User: The target is a DUF721 domain-containing protein from a Candidatus Saccharibacteria bacterium: MDGIADILSKKNFDTPPEVRAIKDFVHRQYKHDVQVTLQPRSIVIAAHSAALIGTLRLNAPALQKAAQTEKKLIFRIQ

The starting antibody Fv, with heavy chain (HC) and light chain (LC) each numbered sequentially, is: VH: EVKLEESGGGLVQPGGSLKLSCAASGFTISDALMSWVRQTPDKRLELVAATFGIADQTYYPDSVKGRFTISRDRAKNTLYLQMSSLKSEDTAMYYCTRFLLENDELSIYWGQGTLVTVSA VL: DIVMTQSQKFMSTSVGDRVTVTCKASQNIDSLLAWYQQKPGQSPKGLIYSASSRASGVPDRFIGSGSGTDFTLTISNVQSGDLAEYFCQQYYNQSMTFGAGTKLELK

Predicted starting complex, target first:
């Protein structure tokens, strides 16, 4: 029995906690959105702004702390 | 208007200590990415300390690691560089800098500098 | 650490000329490079961020370009006020290393 309410409630449960933590951190601290992708041994963080990506690279330890992760962070300018 | 004003430089003997200050105005240093950059007599620029705002993570190059400490006093809106075990190669103009990300733009602001001379 | 190389320490020019200052990184730094201008007796001043973005108030004749390892600062229609020293800096990692500088002098 799949209702519309049930479908809508499921659309967000696939977001990994690390991804949400990083997106929330960047949005709160820098007023920007980033794309975040989990990989087996890393987390990829991407944005169009070189200035934002540079700032995030310099703050990688804070991002790892926010995500509670020891995975390597990979930063990409799109 | 962002303004950075360094002070505390002077003449010191090798092995001595000195504490530099950088008074900030036009912004709060609480979460700012700030650094100290020195310019030696040959005009070369070298980052000697940085603090990365939110987590208060710091970075020091090997040339000064263990001898220099960056800190901030949020109540006084002031950045510090505590220098110890000073060597002649530490003689330089010391600049306070701030990295600002605003509207997808990065700006790096510099103070006027304070001179440190390490000489016997 | 990432080594930033400015191969020319001095460059001679005349007012009205076009000059190109180069900076080479020892590894890929994407576009995470800044250019600074320093006039005698002054602190450095930001000119270009993110390899090609001019800082506020910087004239159009200052053009930054490049990505990866090879970067240039081109100054067109050189004016006497442009006779200064120019530094590049990477901010790809926390070491944030600088090039050794290129001094632009009058011919």
């Amino acid at each position: 029995m799949d209702g519309i309410a049930d479908i809508l409630s499921k659309k967000n449960f696939d977001t990994p906690p690390e991804v949400r933590a990083i997106k929330d951190f960047v949005h709160r601290q820098y007023k920007h959105d980033v794309q975040v992708t989990l990989q087996p041994r890393s987390i990829v963080i991407a944005a169009h702004s070189a200035a934002l990506i540079g700032t995030l690279r310099l703050n990688a330890p804070a991002l790892q702390k926010a995500a509670q992760t020891e995975k390597k962070l990979i930063f990409r300018i799109q | 208007e962002v303004k950075l004003e360094e002070s505390g430089g002077g003449l010191v003997q090798p092995g001595g200590s000195l504490k530099l200050s950088c008074a900030a105005s036009g912004f709060t240093i609480s979460d700012a990415l700030m650094s100290w950059v020195r310019q030696t007599p040959d005009k070369r620029l070298e980052l000697v300390a940085a603090t990365f705002g939110i987590a208060d993570q710091t970075y020091y190059p090997d040339s000064v690691k263990g001898r220099f400490t960056i800190s901030r006093d949020r109540a006084k809106n002031t950045l510090y560089l505590q220098m110890s075990s000073l060597k002649s190669e530490d003689t330089a103009m010391y600049y306070c800098t701030r990295f600002l990300l605003e509207n997808d733009e990065l700006s790096i602001y510099w103070g006027q500098g304070t001179l440190v001379t390490v000489s016997a | 650490d990432i080594v930033m190389t400015q191969s020319q320490k001095f460059m001679s020019t005349s007012v009205g000329d076009r000059v190109t200052v180069t900076c080479k990184a020892s590894q890929n730094i994407d576009s995470l490079l800044a250019w600074y201008q320093q006039k005698p007796g002054q602190s450095p001043k930001g000119l270009i961020y993110s390899a090609s973005s001019r800082a506020s108030g910087v004239p159009d004749r200052f053009i930054g370009s490049g990505s990866g390892t090879d970067f240039t600062l081109t100054i067109s229609n050189v004016q006497s006020g442009d006779l200064a020293e120019y530094f590049c800096q990477q901010y790809y990692n926390q070491s944030m290393t600088f090039g050794a500088g290129t001094k632009l002098e009058l011919k």

Where do they meet?

Reply: On a mostly helical face of the target. HC Leu33, HC Phe52, LC Gln94 and LC Met96 surround target Leu58. HC Leu101 covers target Ala51 and Leu52, and HC Asp104 hydrogen-bonds to target His32. LC Leu32 and Tyr92 lie against the target around Gly54 and Arg57. All structures and effects on binding here are computational predictions, not measurements.

User: The first step changes LC aspartate 30 to valine and LC glutamine 94 to phenylalanine. I claim it binds about as well as the start, our baseline. True or false?

Reply: False; predicted binding is much weaker. Asp30 only grazes target Phe75 and Ile77, but Gln94, in LC CDR3, hydrogen-bonds to the backbone of target Leu58. Phenylalanine's side chain cannot do that, which may explain the decline, though the variant has no reliable pose to check.

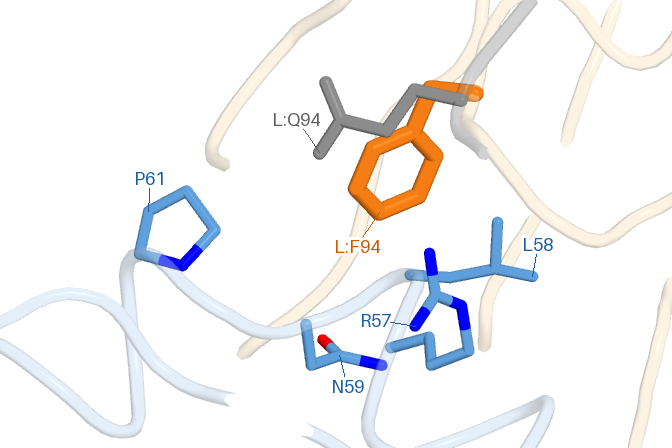
LC glutamine 94 to phenylalanine, overlaid on the earlier pose near target Arg57, Leu58, Asn59 and Pro61, with the old side chain gray, the new one orange and target residues blue. These views use one predicted model apiece and draw its polar contacts as dashes; the discussion ignores those that don't recur across predictions.

User: Is binding worse or better with HC aspartate 104 to leucine and LC leucine 32 to tyrosine?

Reply: Worse, by prediction. Leucine cannot replace Asp104's hydrogen bond to target His32, and tyrosine brings a hydroxyl to where Leu32 meets the nonpolar target Ala50, Gly54 and Ile77. Either could hurt, and the new pose is too uncertain to tell.

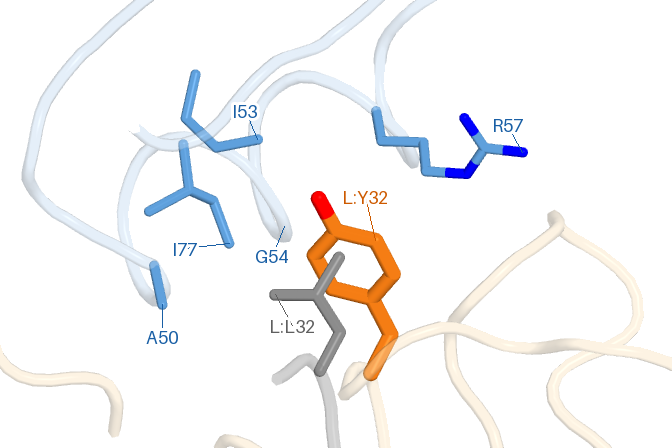
LC leucine 32 to tyrosine, with target Ala50, Ile53, Gly54, Arg57 and Ile77.

User: If we introduce HC phenylalanine 99 to isoleucine and LC tyrosine 92 to glutamine, should we expect improvement?

Reply: No, expect a large decline, with no dependable pose. Phe99 makes no steady target contact, whereas Tyr92 packs against target Arg57 and hydrogen-bonds to it through the backbone. Losing that packing is a plausible cause, although Phe99 might also support HC CDR3.

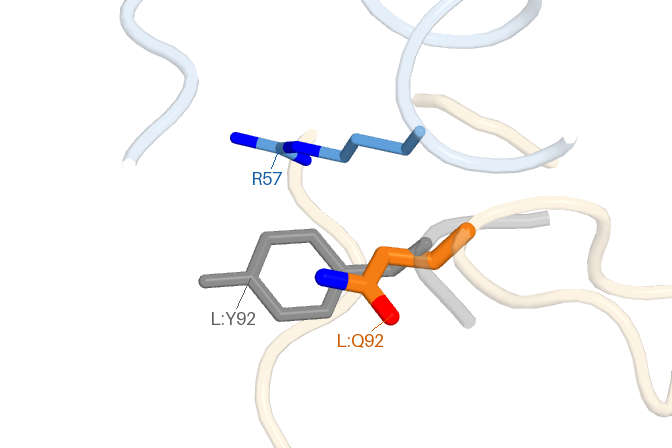
LC tyrosine 92 to glutamine, with target Arg57.

User: True or false: HC leucine 101 to tyrosine with HC aspartate 104 to serine strengthens binding.

Reply: False; predicted binding is essentially unchanged, so the baseline stays. In HC CDR3, Tyr101 keeps leucine's contacts with target Ala51 and Leu52 and adds Tyr30, His32 and Thr55. Ser104 loses the hydrogen bond and only brushes target His32. Gain and loss may cancel.

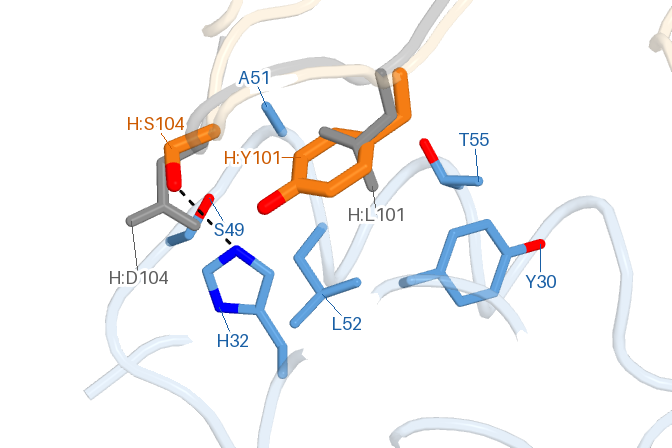
HC leucine 101 to tyrosine and HC aspartate 104 to serine, with target Tyr30, His32, Ser49, Ala51, Leu52 and Thr55.

User: I claim that LC serine 31 to glycine with LC tyrosine 92 to serine roughly matches the baseline. True or false?

Reply: False; the variant is predicted to bind worse. Ser31 just skims target Ala50 and Ile77. Glycine may loosen LC CDR1, and serine at 92 offers target Arg57 little surface to rest on. Without a trustworthy pose, both remain guesses.

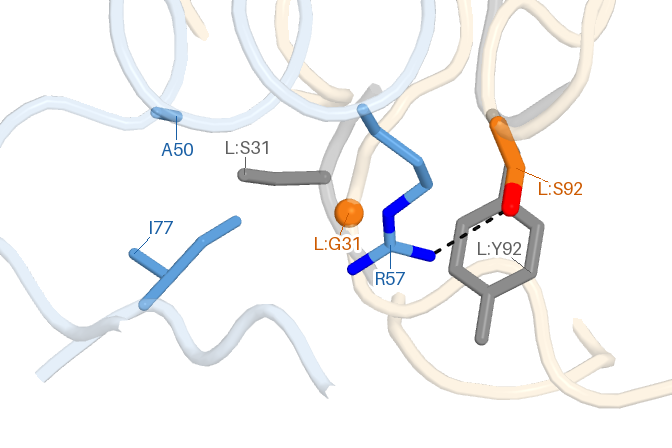
LC tyrosine 92 to serine and LC serine 31 to glycine, with target Ala50, Arg57 and Ile77.

User: Does binding get worse or better with HC alanine 55 to isoleucine and LC leucine 32 to phenylalanine?

Reply: Better, as modelled, and this becomes the baseline. Ile55, in HC CDR2, keeps alanine's contact with target Ala62 and reaches Lys65. Phe32 retains target Gly54 and Ile77 and trades Ala50 for Ile53 and Arg57. LC Gln94 stops packing on target Leu58 but keeps its hydrogen bond. Both larger nonpolar side chains seem to fill available space, though their shares cannot be separated.

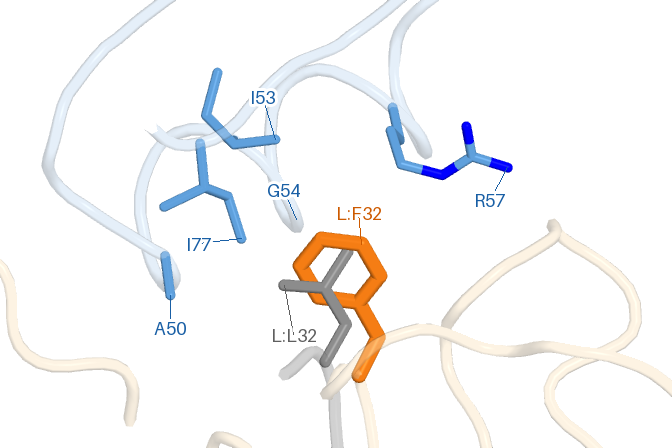
LC leucine 32 to phenylalanine, with target Ala50, Ile53, Gly54, Arg57 and Ile77.

User: Should we expect improvement from HC leucine 101 to methionine and LC tyrosine 92 to isoleucine?

Reply: No, expect a steep drop. In this baseline Leu101 packs against target Tyr30, Ala51 and Leu52. Methionine is more flexible, and branched isoleucine may lie less well than tyrosine along target Arg57. No convincing pose emerges to distinguish these effects.

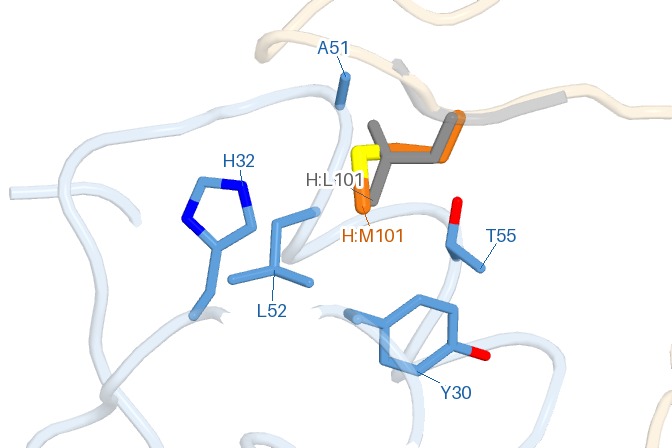
HC leucine 101 to methionine, with target Tyr30, His32, Ala51, Leu52 and Thr55.

User: True or false: HC leucine 33 to tyrosine with LC tyrosine 91 to tryptophan strengthens binding.

Reply: False; predicted binding weakens. Both old residues touch target Leu58 in the baseline. Tyr33 finds no steady contact, and Trp91 rests on target Gly54 instead. HC Phe52 also loses target Leu58, and LC Phe32 loses target Ile53. The extra bulk may disturb the fit around Leu58.

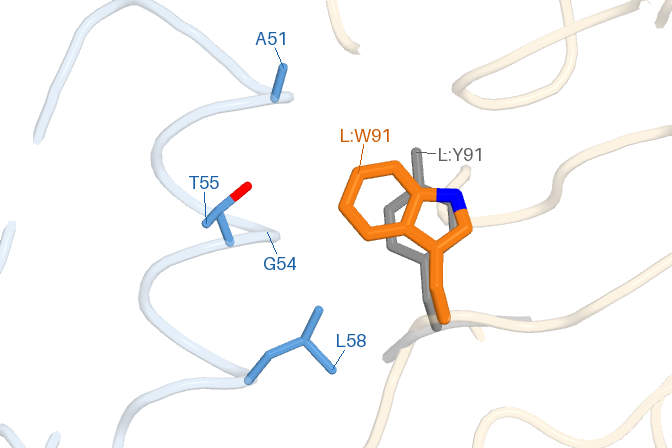
LC tyrosine 91 to tryptophan, with target Ala51, Gly54, Thr55 and Leu58.

User: My claim is that HC isoleucine 54 to valine with HC leucine 101 to isoleucine binds about like the baseline. True or false?

Reply: False; computed binding is worse. Val54 still packs on target Gln29, as isoleucine does. Ile101 keeps target Ala51 and picks up Thr55, but loses Tyr30 and Leu52. Branching nearer the backbone may keep it from reaching that hydrophobic patch.

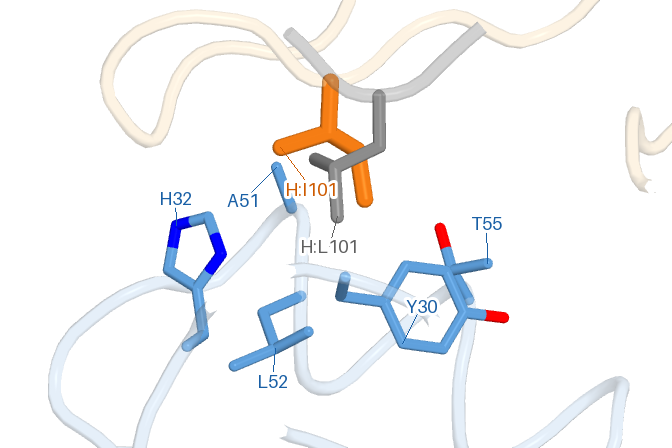
HC leucine 101 to isoleucine, with target Tyr30, His32, Ala51, Leu52 and Thr55.

User: Is binding worse or better with LC serine 31 to valine and LC tyrosine 91 to asparagine?

Reply: Much better in the prediction, and both substitutions join the baseline. The contacts do not explain it. Val31 grazes target Ala50 and Ile77 just as serine does, and Asn91 swaps tyrosine's packing on target Leu58 for light touches on Gly54 and Leu58. Perhaps a smaller residue at 91 lets its neighbours settle, but neither substitution is tested alone.

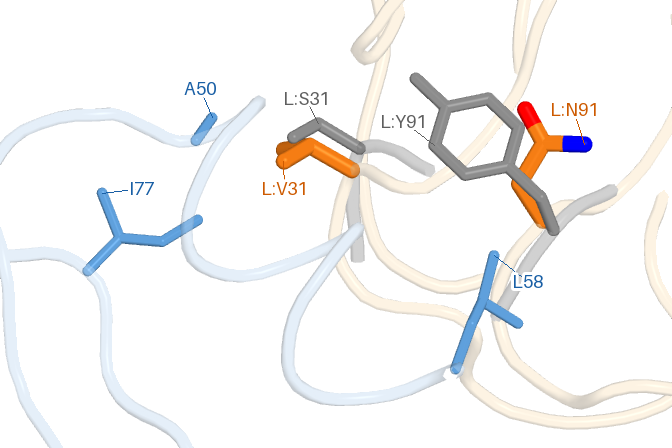
LC serine 31 to valine and LC tyrosine 91 to asparagine, with target Ala50, Leu58 and Ile77.

User: If we introduce HC isoleucine 54 to lysine and LC phenylalanine 32 to asparagine, should the binder improve?

Reply: No, expect a major decline and no credible pose. Ile54 now only skims target Gln29, while Phe32 spans target Ile53, Gly54, Arg57 and Ile77. Small, polar asparagine probably cannot cover that patch, and lysine adds a positive charge near a target already rich in them.

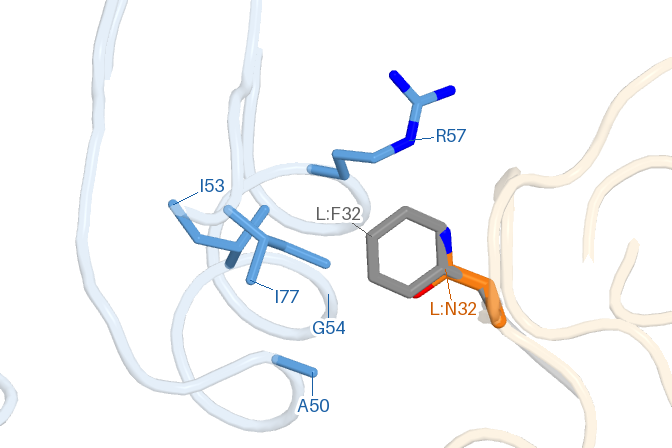
LC phenylalanine 32 to asparagine, overlaid on the earlier pose with target Ala50, Ile53, Gly54, Arg57 and Ile77.

User: True or false: HC leucine 33 to histidine with LC tyrosine 92 to glycine strengthens binding.

Reply: False; predicted binding is far weaker. In HC CDR1, Leu33 only brushes target Leu58, whereas His33 packs on Thr55, Leu58 and Asn59 and hydrogen-bonds to the Thr55 backbone. Gly92 keeps the backbone bond to target Arg57 but loses the packing. That loss, or the cost of burying histidine, may outweigh the added contacts.

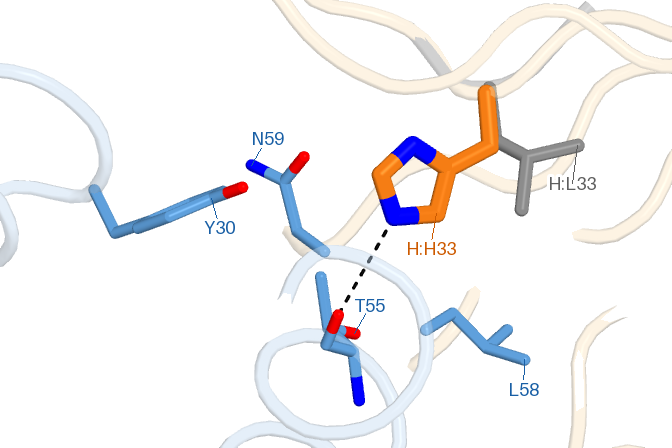
HC leucine 33 to histidine, with target Tyr30, Thr55, Leu58 and Asn59.

User: I claim that HC phenylalanine 52 to arginine with HC isoleucine 54 to tyrosine is about equal to the baseline. True or false?

Reply: False; modelled binding falls sharply. Arg52 replaces phenylalanine's packing on target Leu58 with a hydrogen bond to its backbone, while LC Gln94 loses its own bond there. Tyr54 leaves target Gln29 for Phe25 and Ala62. A charged group seems a poor replacement for nonpolar cover over Leu58.

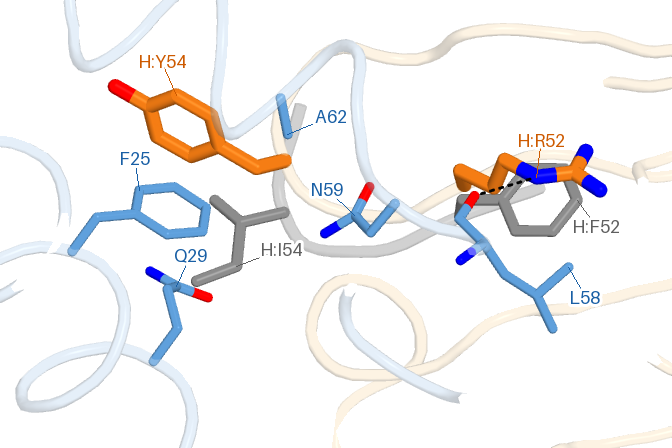
HC isoleucine 54 to tyrosine and HC phenylalanine 52 to arginine, with target Phe25, Gln29, Leu58, Asn59 and Ala62.

User: Does binding turn worse or better with HC leucine 33 to lysine and LC tyrosine 49 to valine?

Reply: Far worse, by prediction. Lys33 loses leucine's light touch on target Leu58, and Val49 loses the framework tyrosine's packing on target Ala51. New contacts elsewhere, from HC Leu101, HC Asp104 and LC Tyr92, do not compensate. Lysine may be poorly accommodated in these nonpolar surroundings, and valine looks too short.

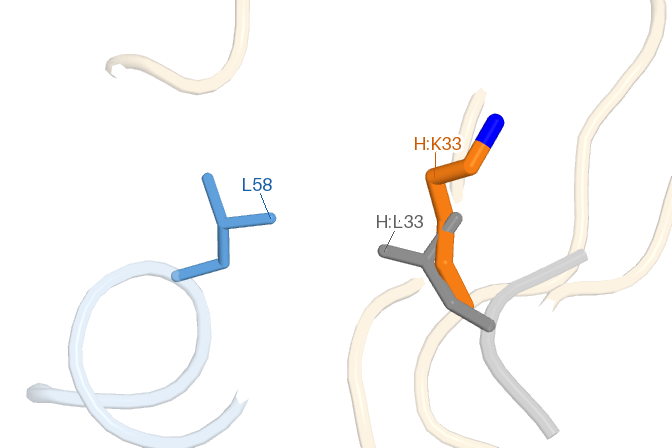
HC leucine 33 to lysine, with target Leu58.

User: Should we expect a gain from HC leucine 101 to phenylalanine and LC tyrosine 92 to arginine?

Reply: No, expect no meaningful change; the baseline stays. Phe101 keeps target Tyr30, Ala51 and Leu52 and adds His32, while HC Asp104 loses target Ser49. Arg92 preserves both the backbone bond and the packing on target Arg57, despite their like charges. Its long, flat-ended side chain may stand in for the ring.

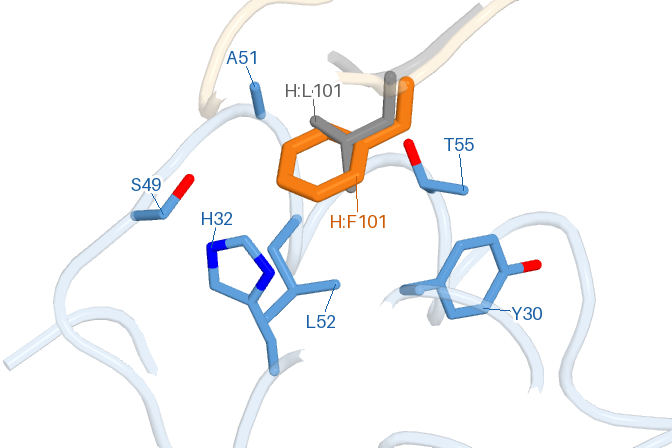
HC leucine 101 to phenylalanine, with target Tyr30, His32, Ser49, Ala51, Leu52 and Thr55.

User: True or false: LC valine 31 to leucine with LC tyrosine 92 to phenylalanine strengthens binding.

Reply: False; computed binding gets weaker. Leu31 packs on target Ile77, where valine only grazes it and Ala50. Phe92 keeps tyrosine's packing and backbone bond with target Arg57. The contacts leave the decline unexplained.

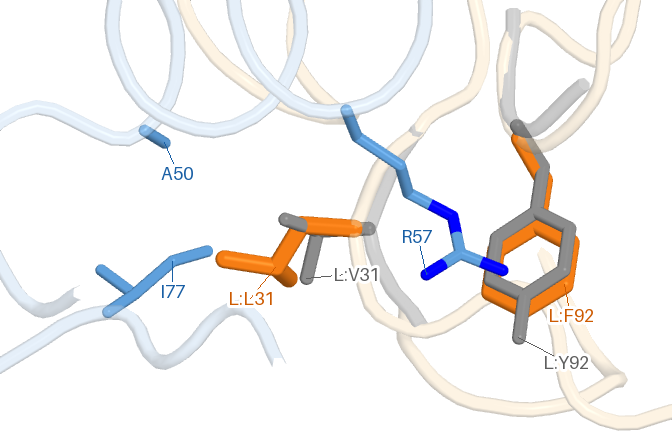
LC tyrosine 92 to phenylalanine and LC valine 31 to leucine, with target Ala50, Arg57 and Ile77.

User: Which design is best overall?

Reply: The baseline carrying HC alanine 55 to isoleucine, LC serine 31 to valine, LC leucine 32 to phenylalanine and LC tyrosine 91 to asparagine. It has a confidently modelled interface and is predicted to bind far better than the start.

Its sequence is: VH: EVKLEESGGGLVQPGGSLKLSCAASGFTISDALMSWVRQTPDKRLELVAATFGIIDQTYYPDSVKGRFTISRDRAKNTLYLQMSSLKSEDTAMYYCTRFLLENDELSIYWGQGTLVTVSA VL: DIVMTQSQKFMSTSVGDRVTVTCKASQNIDVFLAWYQQKPGQSPKGLIYSASSRASGVPDRFIGSGSGTDFTLTISNVQSGDLAEYFCQQNYNQSMTFGAGTKLELK

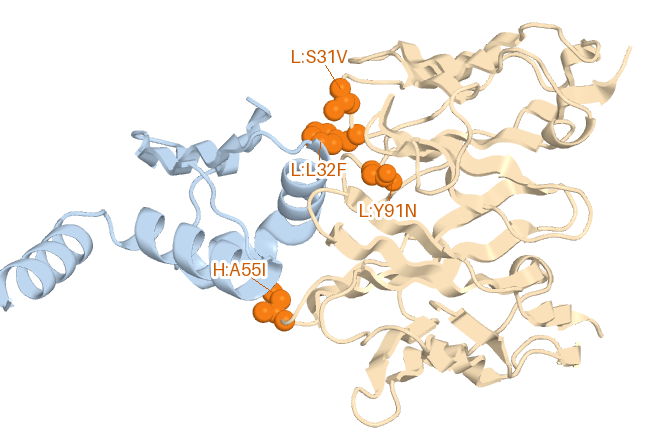
The whole final complex, with the target pale blue, the binder pale orange and side chains that differ from the start as orange spheres.

User: What does this target want from a binder?

Reply: The predictions favor nonpolar cover along its helical face: LC Phe32 over target Ile53, Gly54, Arg57 and Ile77, HC Phe52 on target Leu58, and HC Ile55 against target Ala62 and Lys65. HC 101 suits leucine or an aromatic ring against target Tyr30, Ala51 and Leu52. LC 92 appears to need a large side chain along target Arg57, preferably tyrosine, with arginine tolerated in one pairing.

The favored design also keeps hydrogen bonds from LC Gln94 to the target Leu58 backbone and from HC Asp104 to target His32, with HC Gln57 on target Pro61 and LC Tyr49 on target Ala51. It pairs valine at LC 31 with a compact asparagine at LC 91.

The predictions argue against extra bulk or charge around target Leu58, polar groups at LC 32, and small residues at LC 92. Added contacts alone do not ensure a gain, and since every step pairs two substitutions, each single-position preference remains an inference.